Interviewer: What is the starting design, and how does it sit? The target is the Aste57867_7934 protein from Aphanomyces stellatus, possibly one domain of it: MTISKTPETSIAADVLATAFLHYPPFDFAFEGENEEAQARKLRILFRCCVQAARLFGGIVQTEDKNGALLWLPGPKASLGLCDELRSGMGMLPFQLGFRQTWRLSQDGIMQYILQHANVERMGYIWLVGVDAKCQGKGYCRILMEQAMDEMKSQGMTECWLSTDTETNVKRYERLGFDVVHMKLGQSSGHTAWIMRKLT

The binder is a nanobody: EVQLVESGGGLVQPGGSLRLSCAASGGTSSSYIMGWFRQAPGKEREFVAAIAWFNGRTAYADSVKGRFTISADNSKNTAYLQMNSLKPEDTAVYYCAKFGFPSIDDWGQGTLVTVSS

Modelled complex:
Amino acid sequence: MTISKTPETSIAADVLATAFLHYPPFDFAFEGENEEAQARKLRILFRCCVQAARLFGGIVQTEDKNGALLWLPGPKASLGLCDELRSGMGMLPFQLGFRQTWRLSQDGIMQYILQHANVERMGYIWLVGVDAKCQGKGYCRILMEQAMDEMKSQGMTECWLSTDTETNVKRYERLGFDVVHMKLGQSSGHTAWIMRKLT
Amino acid sequence: EVQLVESGGGLVQPGGSLRLSCAASGGTSSSYIMGWFRQAPGKEREFVAAIAWFNGRTAYADSVKGRFTISADNSKNTAYLQMNSLKPEDTAVYYCAKFGFPSIDDWGQGTLVTVSS
């Protein structure tokens, strides 16, 4: 299993959409919507995320296209208006729903990271998704290692992420990340773990 | 840091009208969508209305369509919510919000609207 030299953005978005279906923050945001609607909205969202990563950060994809990772450098972890328009994110609330967007945005994760990181020298692992048939085959590790190598080659000394399951916390701890903060979603009741690795 | 300040709340009889204002100040706006949520005691905040500044596109919750109108004055960096035909179930604290993704969520402090005889 190797990393693709030529990422395919539509396939990356589809893999991410499938991998994150019913993941806690999205399960909460799209509560009450049927599965087809949730899947459609996730594809819309992740096409925008992939575009933002293509323009401002990095996309890592396995050669077989079954795994994808999106990362952003610290200065681009909070997008401005122009960047939102270029990535298509500026109109997402109309496409996803305003209640759904509010639920996605209320946890304060990025605010914490930007307040505590050396933003000029950090990389943010934004989204990591692997096709279900490829789980347990080292896809996440290879994607993460490649992303961290790309960040290091660009002078980044800190790598940050957040995750919403205890299983993922253990996975990232084995990759050398430490939990630095926990946030309880006031409306959702779900916990997010903010994690960091120094390089 | 953007600061959002709501005003215009108060007590009004059923069938009455109020106009809410939300003035944004401080920092440069990174989002072009602004809108309103409301929260009644013991309930989750619910979406009311939103407007996209650059193209004027609007959205409304079903419960307020035809009764509420959102507008914007870009020269004053202010959004307005005209609330007509008010009902007791419209009673809530109304919050102005700036929408972004994956941006930090920005809220005002809220203004109370009470619809009661």

Designer: All structures and binding effects here are computed, with no experimental measurements. Numbering is sequential along each chain, not by an antibody scheme.

The binder's I33, F47, A50 and A59 gather around target F98, while its A52, R57 and A59 meet target F94. Framework residues F37, R45 and W107 contact target W102, and binder E44 forms salt bridges with target R99 and R103. Binder Y32 in CDR1 lies against target L81, L85, G90 and M91, and F101 in CDR3 reaches target M89 and W126.

Interviewer: What happens in the first step, N55Q with A59F in CDR2?

Designer: It ranks far worse. Binder N55 only grazes target M91, whereas A59 rests against target F94 and F98. The variant cannot be placed reliably. A phenyl ring may crowd those aromatics, though neither substitution is tested alone.

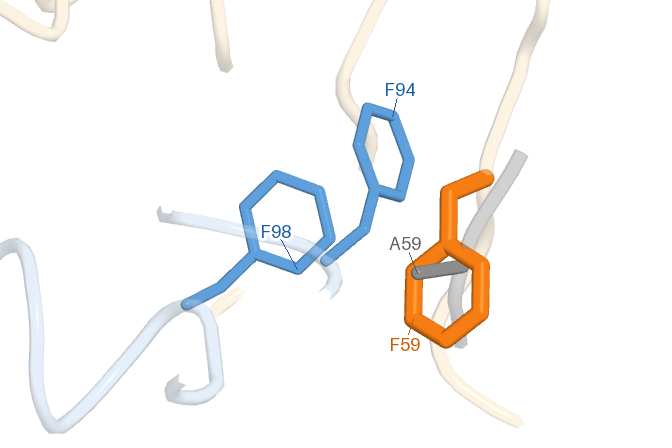
A59F beside target F94 and F98, with the old side chain gray, the new one orange and target residues blue. Here and below, any dashes link polar atoms that lie close in one sampled model; some don't hold up in repeat predictions, and the text doesn't count them.

Interviewer: And A50D?

Designer: That is predicted to be severely damaging. The binder's alanine touches target F98, and with aspartate no dependable binding mode emerges. Burying a charge against an aromatic face is probably costly.

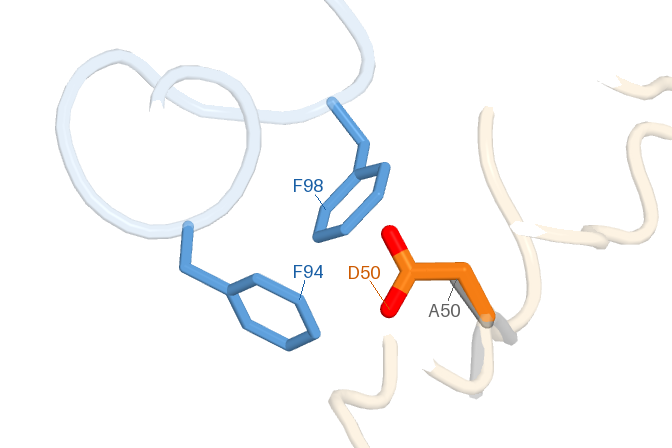
A50D, laid onto the earlier pose, with target F94 and F98.

Interviewer: What about Y32L with A50F?

Designer: The calculation strongly disfavors it and leaves the docking uncertain. Tyrosine's broad contact around target L81 is at stake, and a ring replaces the methyl beside target F98. Together with A50D, this suggests little room at binder position 50.

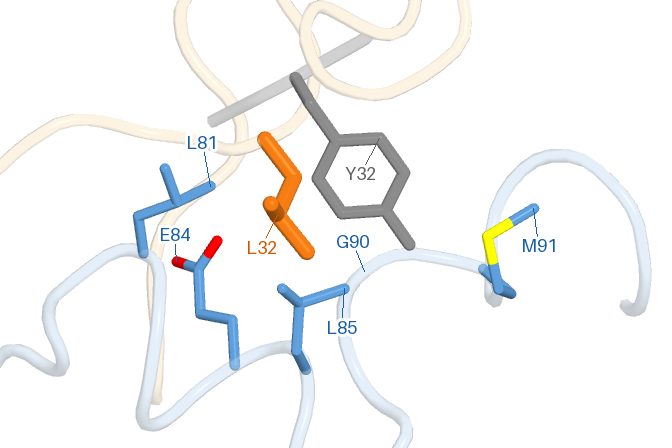
Y32L with target L81, E84, L85, G90 and M91.

Interviewer: How does Y32P with P102S fare?

Designer: It is predicted to be neutral, so the start remains the current lead. Binder P32 keeps target L81 and G90 but gives up L85 and M91. In CDR3, the barely engaged proline becomes a serine that hydrogen-bonds to target E84 through backbone and side chain. Gains and losses may cancel.

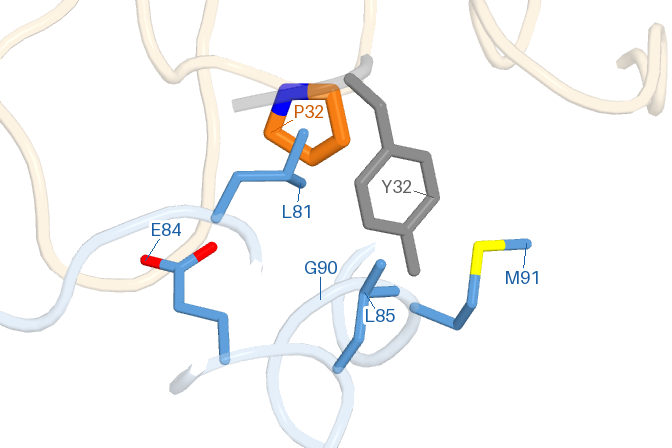
Y32P with target L81, E84, L85, G90 and M91.

Interviewer: Next come Y32F, F99W and F101Q.

Designer: The modelled interaction gets weaker. Binder F32 drops target G90 and M91, while W99 adds target P93 to F98. Binder Q101 holds no lasting contact where phenylalanine reaches target M89 and W126. Losing that hydrophobic ring is a plausible cause.

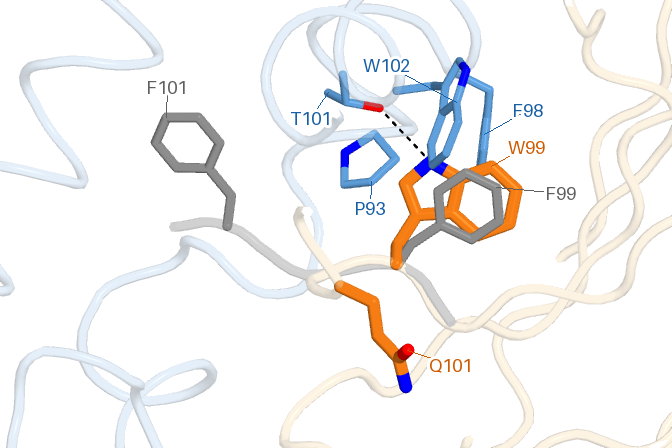
F101Q and F99W, with the old binder laid onto the new pose, near target P93, F98, T101 and W102.

Interviewer: And F54H with R57T?

Designer: The ranking hardly moves, and neither is kept. Binder position 54 trades target L85 for M91, while T57 keeps arginine's contacts with target M91 and F94. The positive charge there therefore seems dispensable.

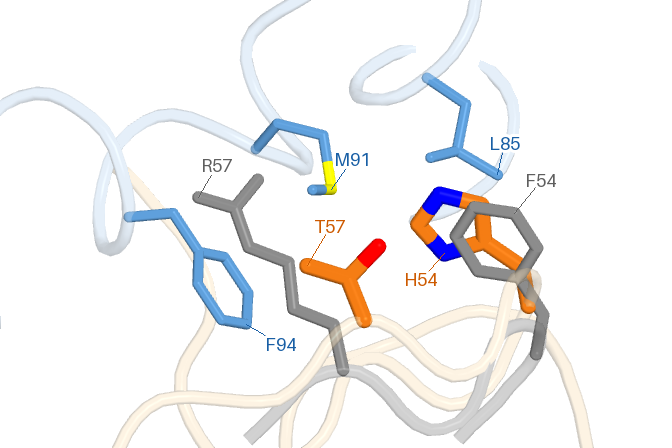
R57T and F54H with target L85, M91 and F94.

Interviewer: What does Y32F do alone?

Designer: It is predicted to be tolerated, without displacing the current lead. The ring still meets target L81, L85 and G90, though not M91. The hydroxyl appears unimportant, which points to F99W or F101Q in the earlier triple substitution.

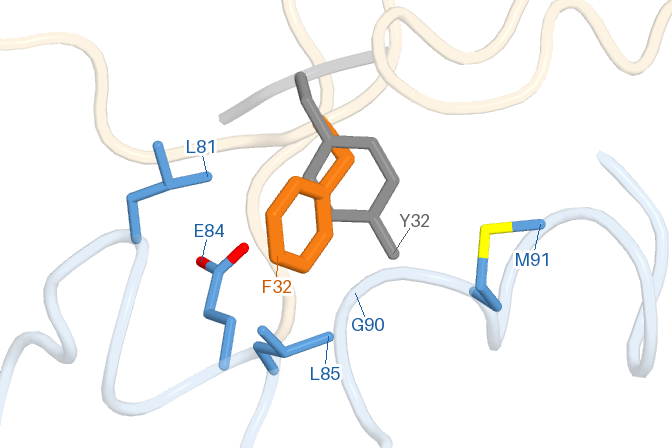
Y32F with target L81, E84, L85, G90 and M91.

Interviewer: Then A59P with I104L?

Designer: This step ranks far worse, with no trustworthy placement. Binder I104 has no stable contact to lose, so suspicion falls on position 59, where proline could distort the strand facing target F94 and F98.

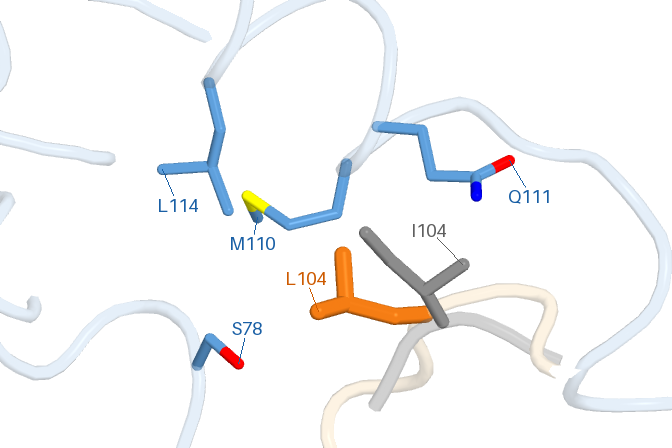
I104L with target S78, M110, Q111 and L114.

Interviewer: What about Y32P with G100Y?

Designer: The pair is predicted to be beneficial and becomes the current lead. Binder P32 meets target L81, E84 and G90, giving up L85 and M91. Y100, like the glycine, only brushes target E84. However, binder F101 gains target L92, L96 and T101, so CDR3 may settle better into the hydrophobic surface.

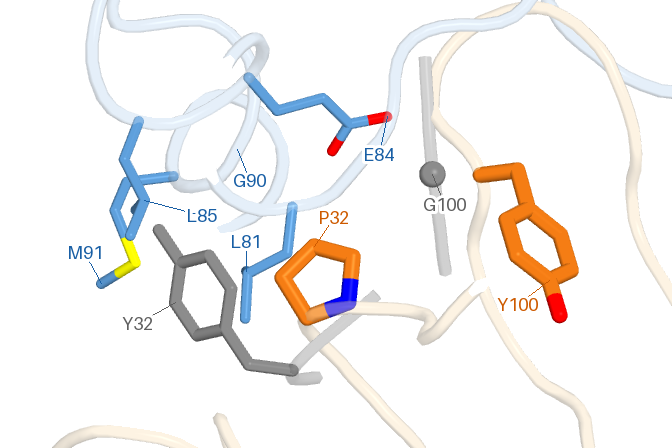
Y32P and G100Y with target L81, E84, L85, G90 and M91.

Interviewer: From there, A52L, F54Y and Y100H?

Designer: They rank worse. Binder L52 keeps target M91 and F94, and H100 still just skims target E84. Binder Y54 loosens from target L85 and M91, and F101 loses target L96. Poorer hydrophobic packing may be responsible.

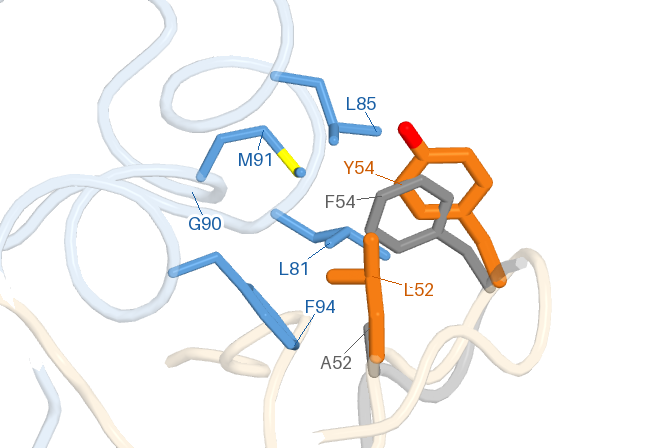
A52L and F54Y with target L81, L85, G90, M91 and F94.

Interviewer: And S30M with A59Y?

Designer: The prediction is strongly deleterious, with no reliable arrangement of the complex. Binder S30 scarcely reaches target L81, while position 59 again puts a large ring where a methyl fits against target F94 and F98. Crowding there seems the likelier problem.

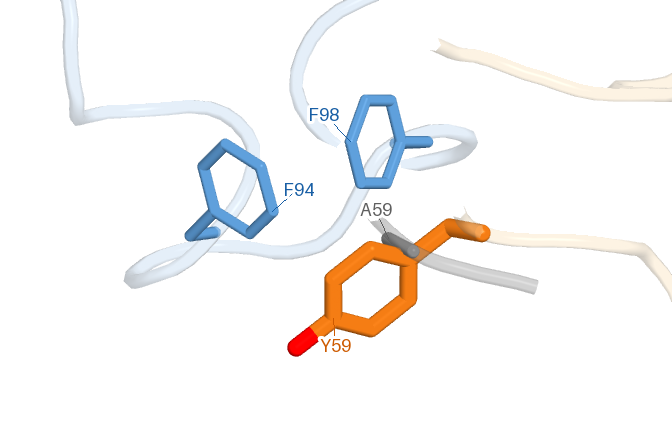
A59Y with target F94 and F98.

Interviewer: How about F99L, Y100R and P102S?

Designer: The modelled interaction gets stronger, and all three carry forward. Binder L99 keeps target F98 but loses T101. Where tyrosine hardly engages, R100 forms a salt bridge with target E84, hydrogen-bonds to the target's L79 backbone and lies along its G80 and L81. Binder S102 also hydrogen-bonds to that glutamate, offering donors that proline lacks. This polar network probably explains the gain.

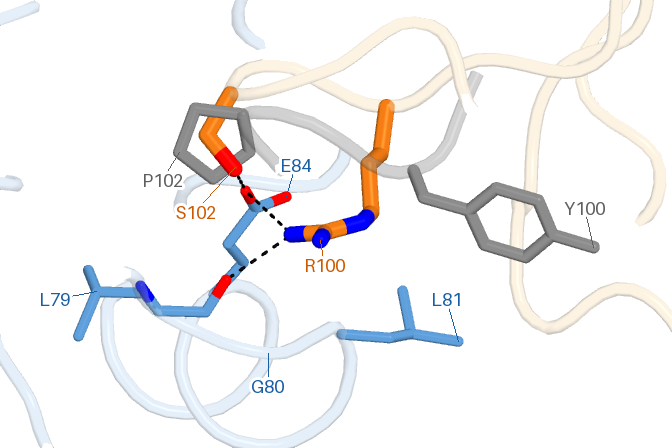
Y100R and P102S, with the old binder laid onto the new pose, near target L79, G80, L81 and E84.

Interviewer: What does I104Y do?

Designer: It is predicted to be advantageous and joins the current lead. Isoleucine touches only target W102. Tyrosine spreads across target T101, W102 and S105 and hydrogen-bonds to T101. A ring with a polar tip seems to suit this partly polar helix face.

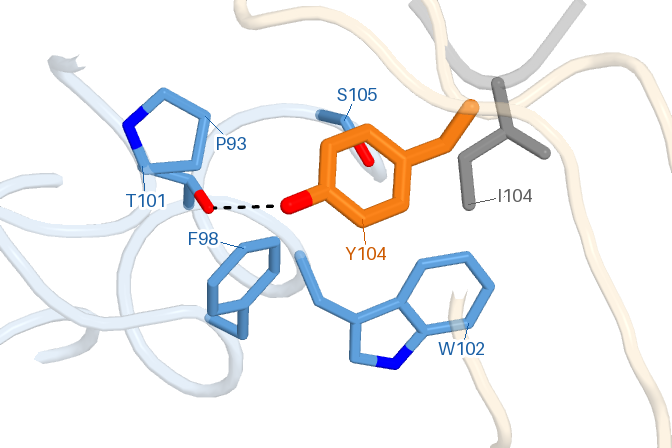
I104Y with target P93, F98, T101, W102 and S105.

Interviewer: Next are I33L, R57L and A59Y.

Designer: They are heavily disfavored by the calculation, which finds no convincing fit. All the original residues touch target F94, and binder I33 and A59 also touch target F98. Tyrosine at 59 is again suspect, but its companions may contribute.

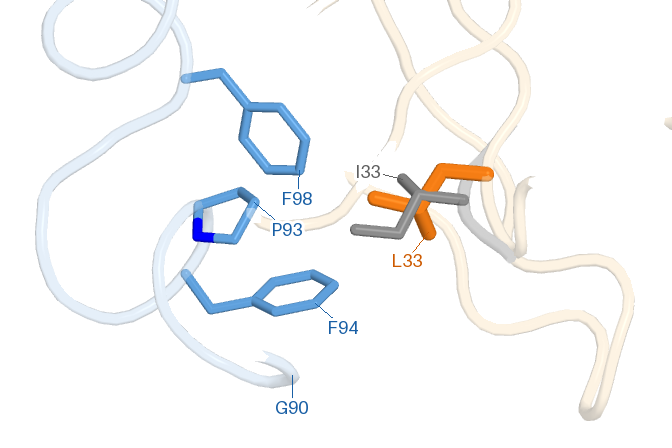
I33L with target G90, P93, F94 and F98.

Interviewer: And R57N with Y104Q?

Designer: That ranks worse. Binder N57 keeps target F94 but loses M91, and Q104 retains none of tyrosine's contacts along the target helix. This fits a useful role for the tyrosine, although both substitutions remove packing.

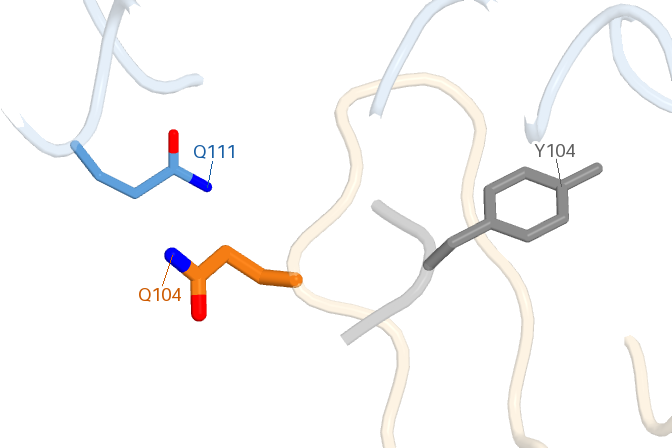
Y104Q, with the old binder laid onto the new pose, and target Q111.

Interviewer: What about A52V with L99F?

Designer: The calculation favors this step, making it the current lead. Binder V52 still meets target F94, and the restored F99 still meets target F98. Elsewhere, binder R45 gains a backbone hydrogen bond to target W102 and E44 reaches target S187, while some packing disappears, including binder I33 against target F94. The larger side chains may fill space better, but the contacts give no clear explanation.

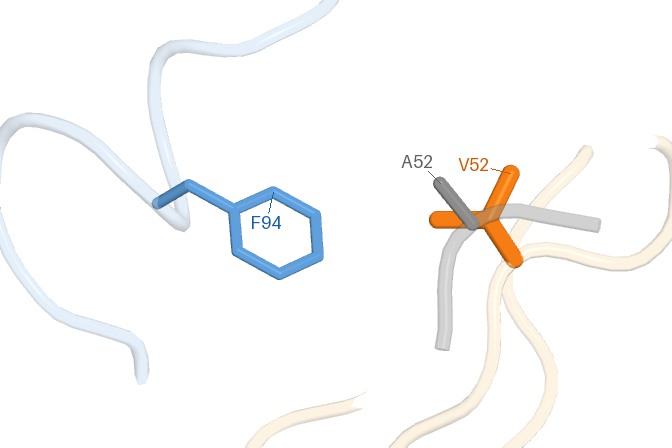
A52V with target F94.

Interviewer: Then V52M with A59I?

Designer: The modelled interaction gets much weaker. Both positions keep their aromatic partners, yet binder R45 loses target W102 and binder E44 loses target S187. Extra bulk may tilt the framework away from the target.

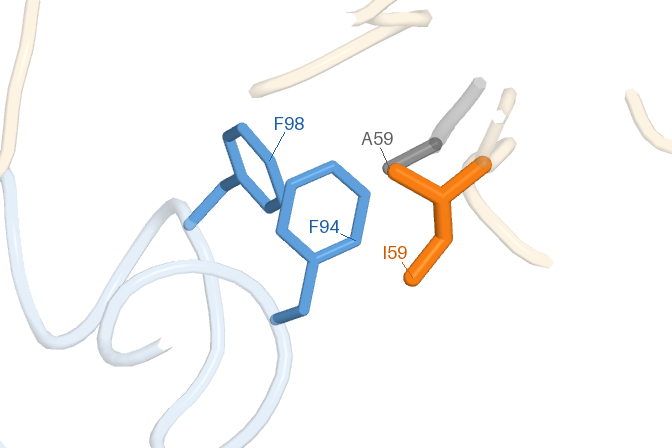
A59I with target F94 and F98.

Interviewer: And T58G with F101L?

Designer: It is predicted to be highly damaging, and the binder's placement becomes uncertain. Binder T58 only skirts target F94, whereas F101 nestles among target L45, M89, L92, P93 and T101. Leucine may underfill that pocket, or glycine may loosen the CDR2 strand.

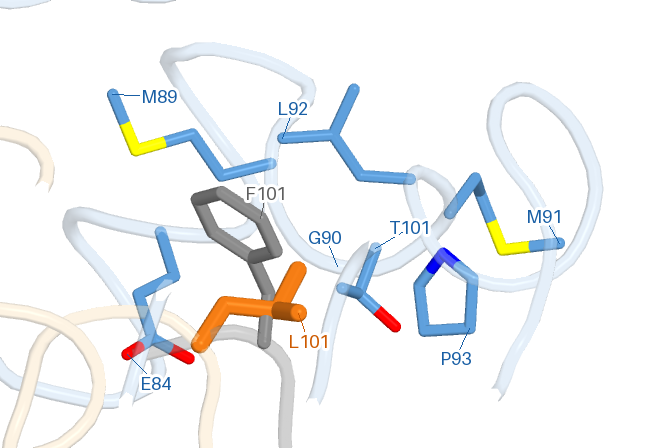
F101L with target E84, M89, G90, M91, L92, P93 and T101.

Interviewer: Which design is best overall?

Designer: The one from the A52V and L99F step, which differs from the start by Y32P, A52V, G100R, P102S and I104Y. It ranks far better than the start, with a confidently predicted interface. Its sequence is: EVQLVESGGGLVQPGGSLRLSCAASGGTSSSPIMGWFRQAPGKEREFVAAIVWFNGRTAYADSVKGRFTISADNSKNTAYLQMNSLKPEDTAVYYCAKFRFSSYDDWGQGTLVTVSS

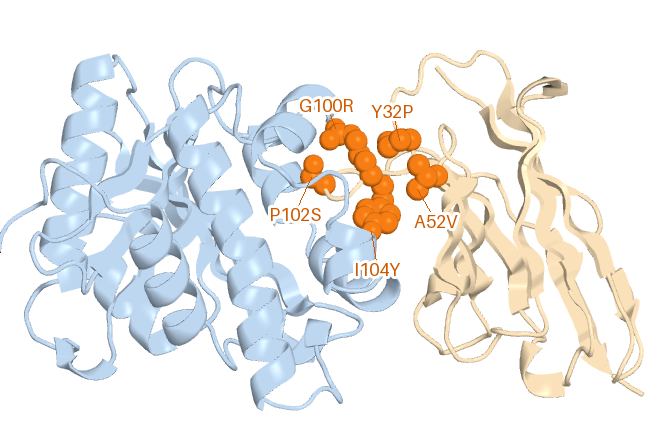
The final complex, target pale blue and binder pale orange, with side chains that differ from the start as orange spheres.

Interviewer: What does this target want from a binder?

Designer: The predictions favor a close hydrophobic fit around target F94, F98 and W102. On the binder, that means I33, F47 and F99, alanines at 50 and 59, a modest valine at 52, and framework F37, R45 and W107 around the tryptophan. In CDR3 they favor phenylalanine at 101 for the hydrophobic pocket, arginine at 100 with serine at 102 to engage target E84, and tyrosine at 104, the only gain shown by a single substitution. Binder positions 32 and 57 are more forgiving.

They argue against a negative charge at binder position 50, bulk at 50 or 59, proline at 59, and removing the rings at 101 or 104. Apart from A50D, those warnings are inferred from combined substitutions, but every variant that replaces A59 ranks far worse.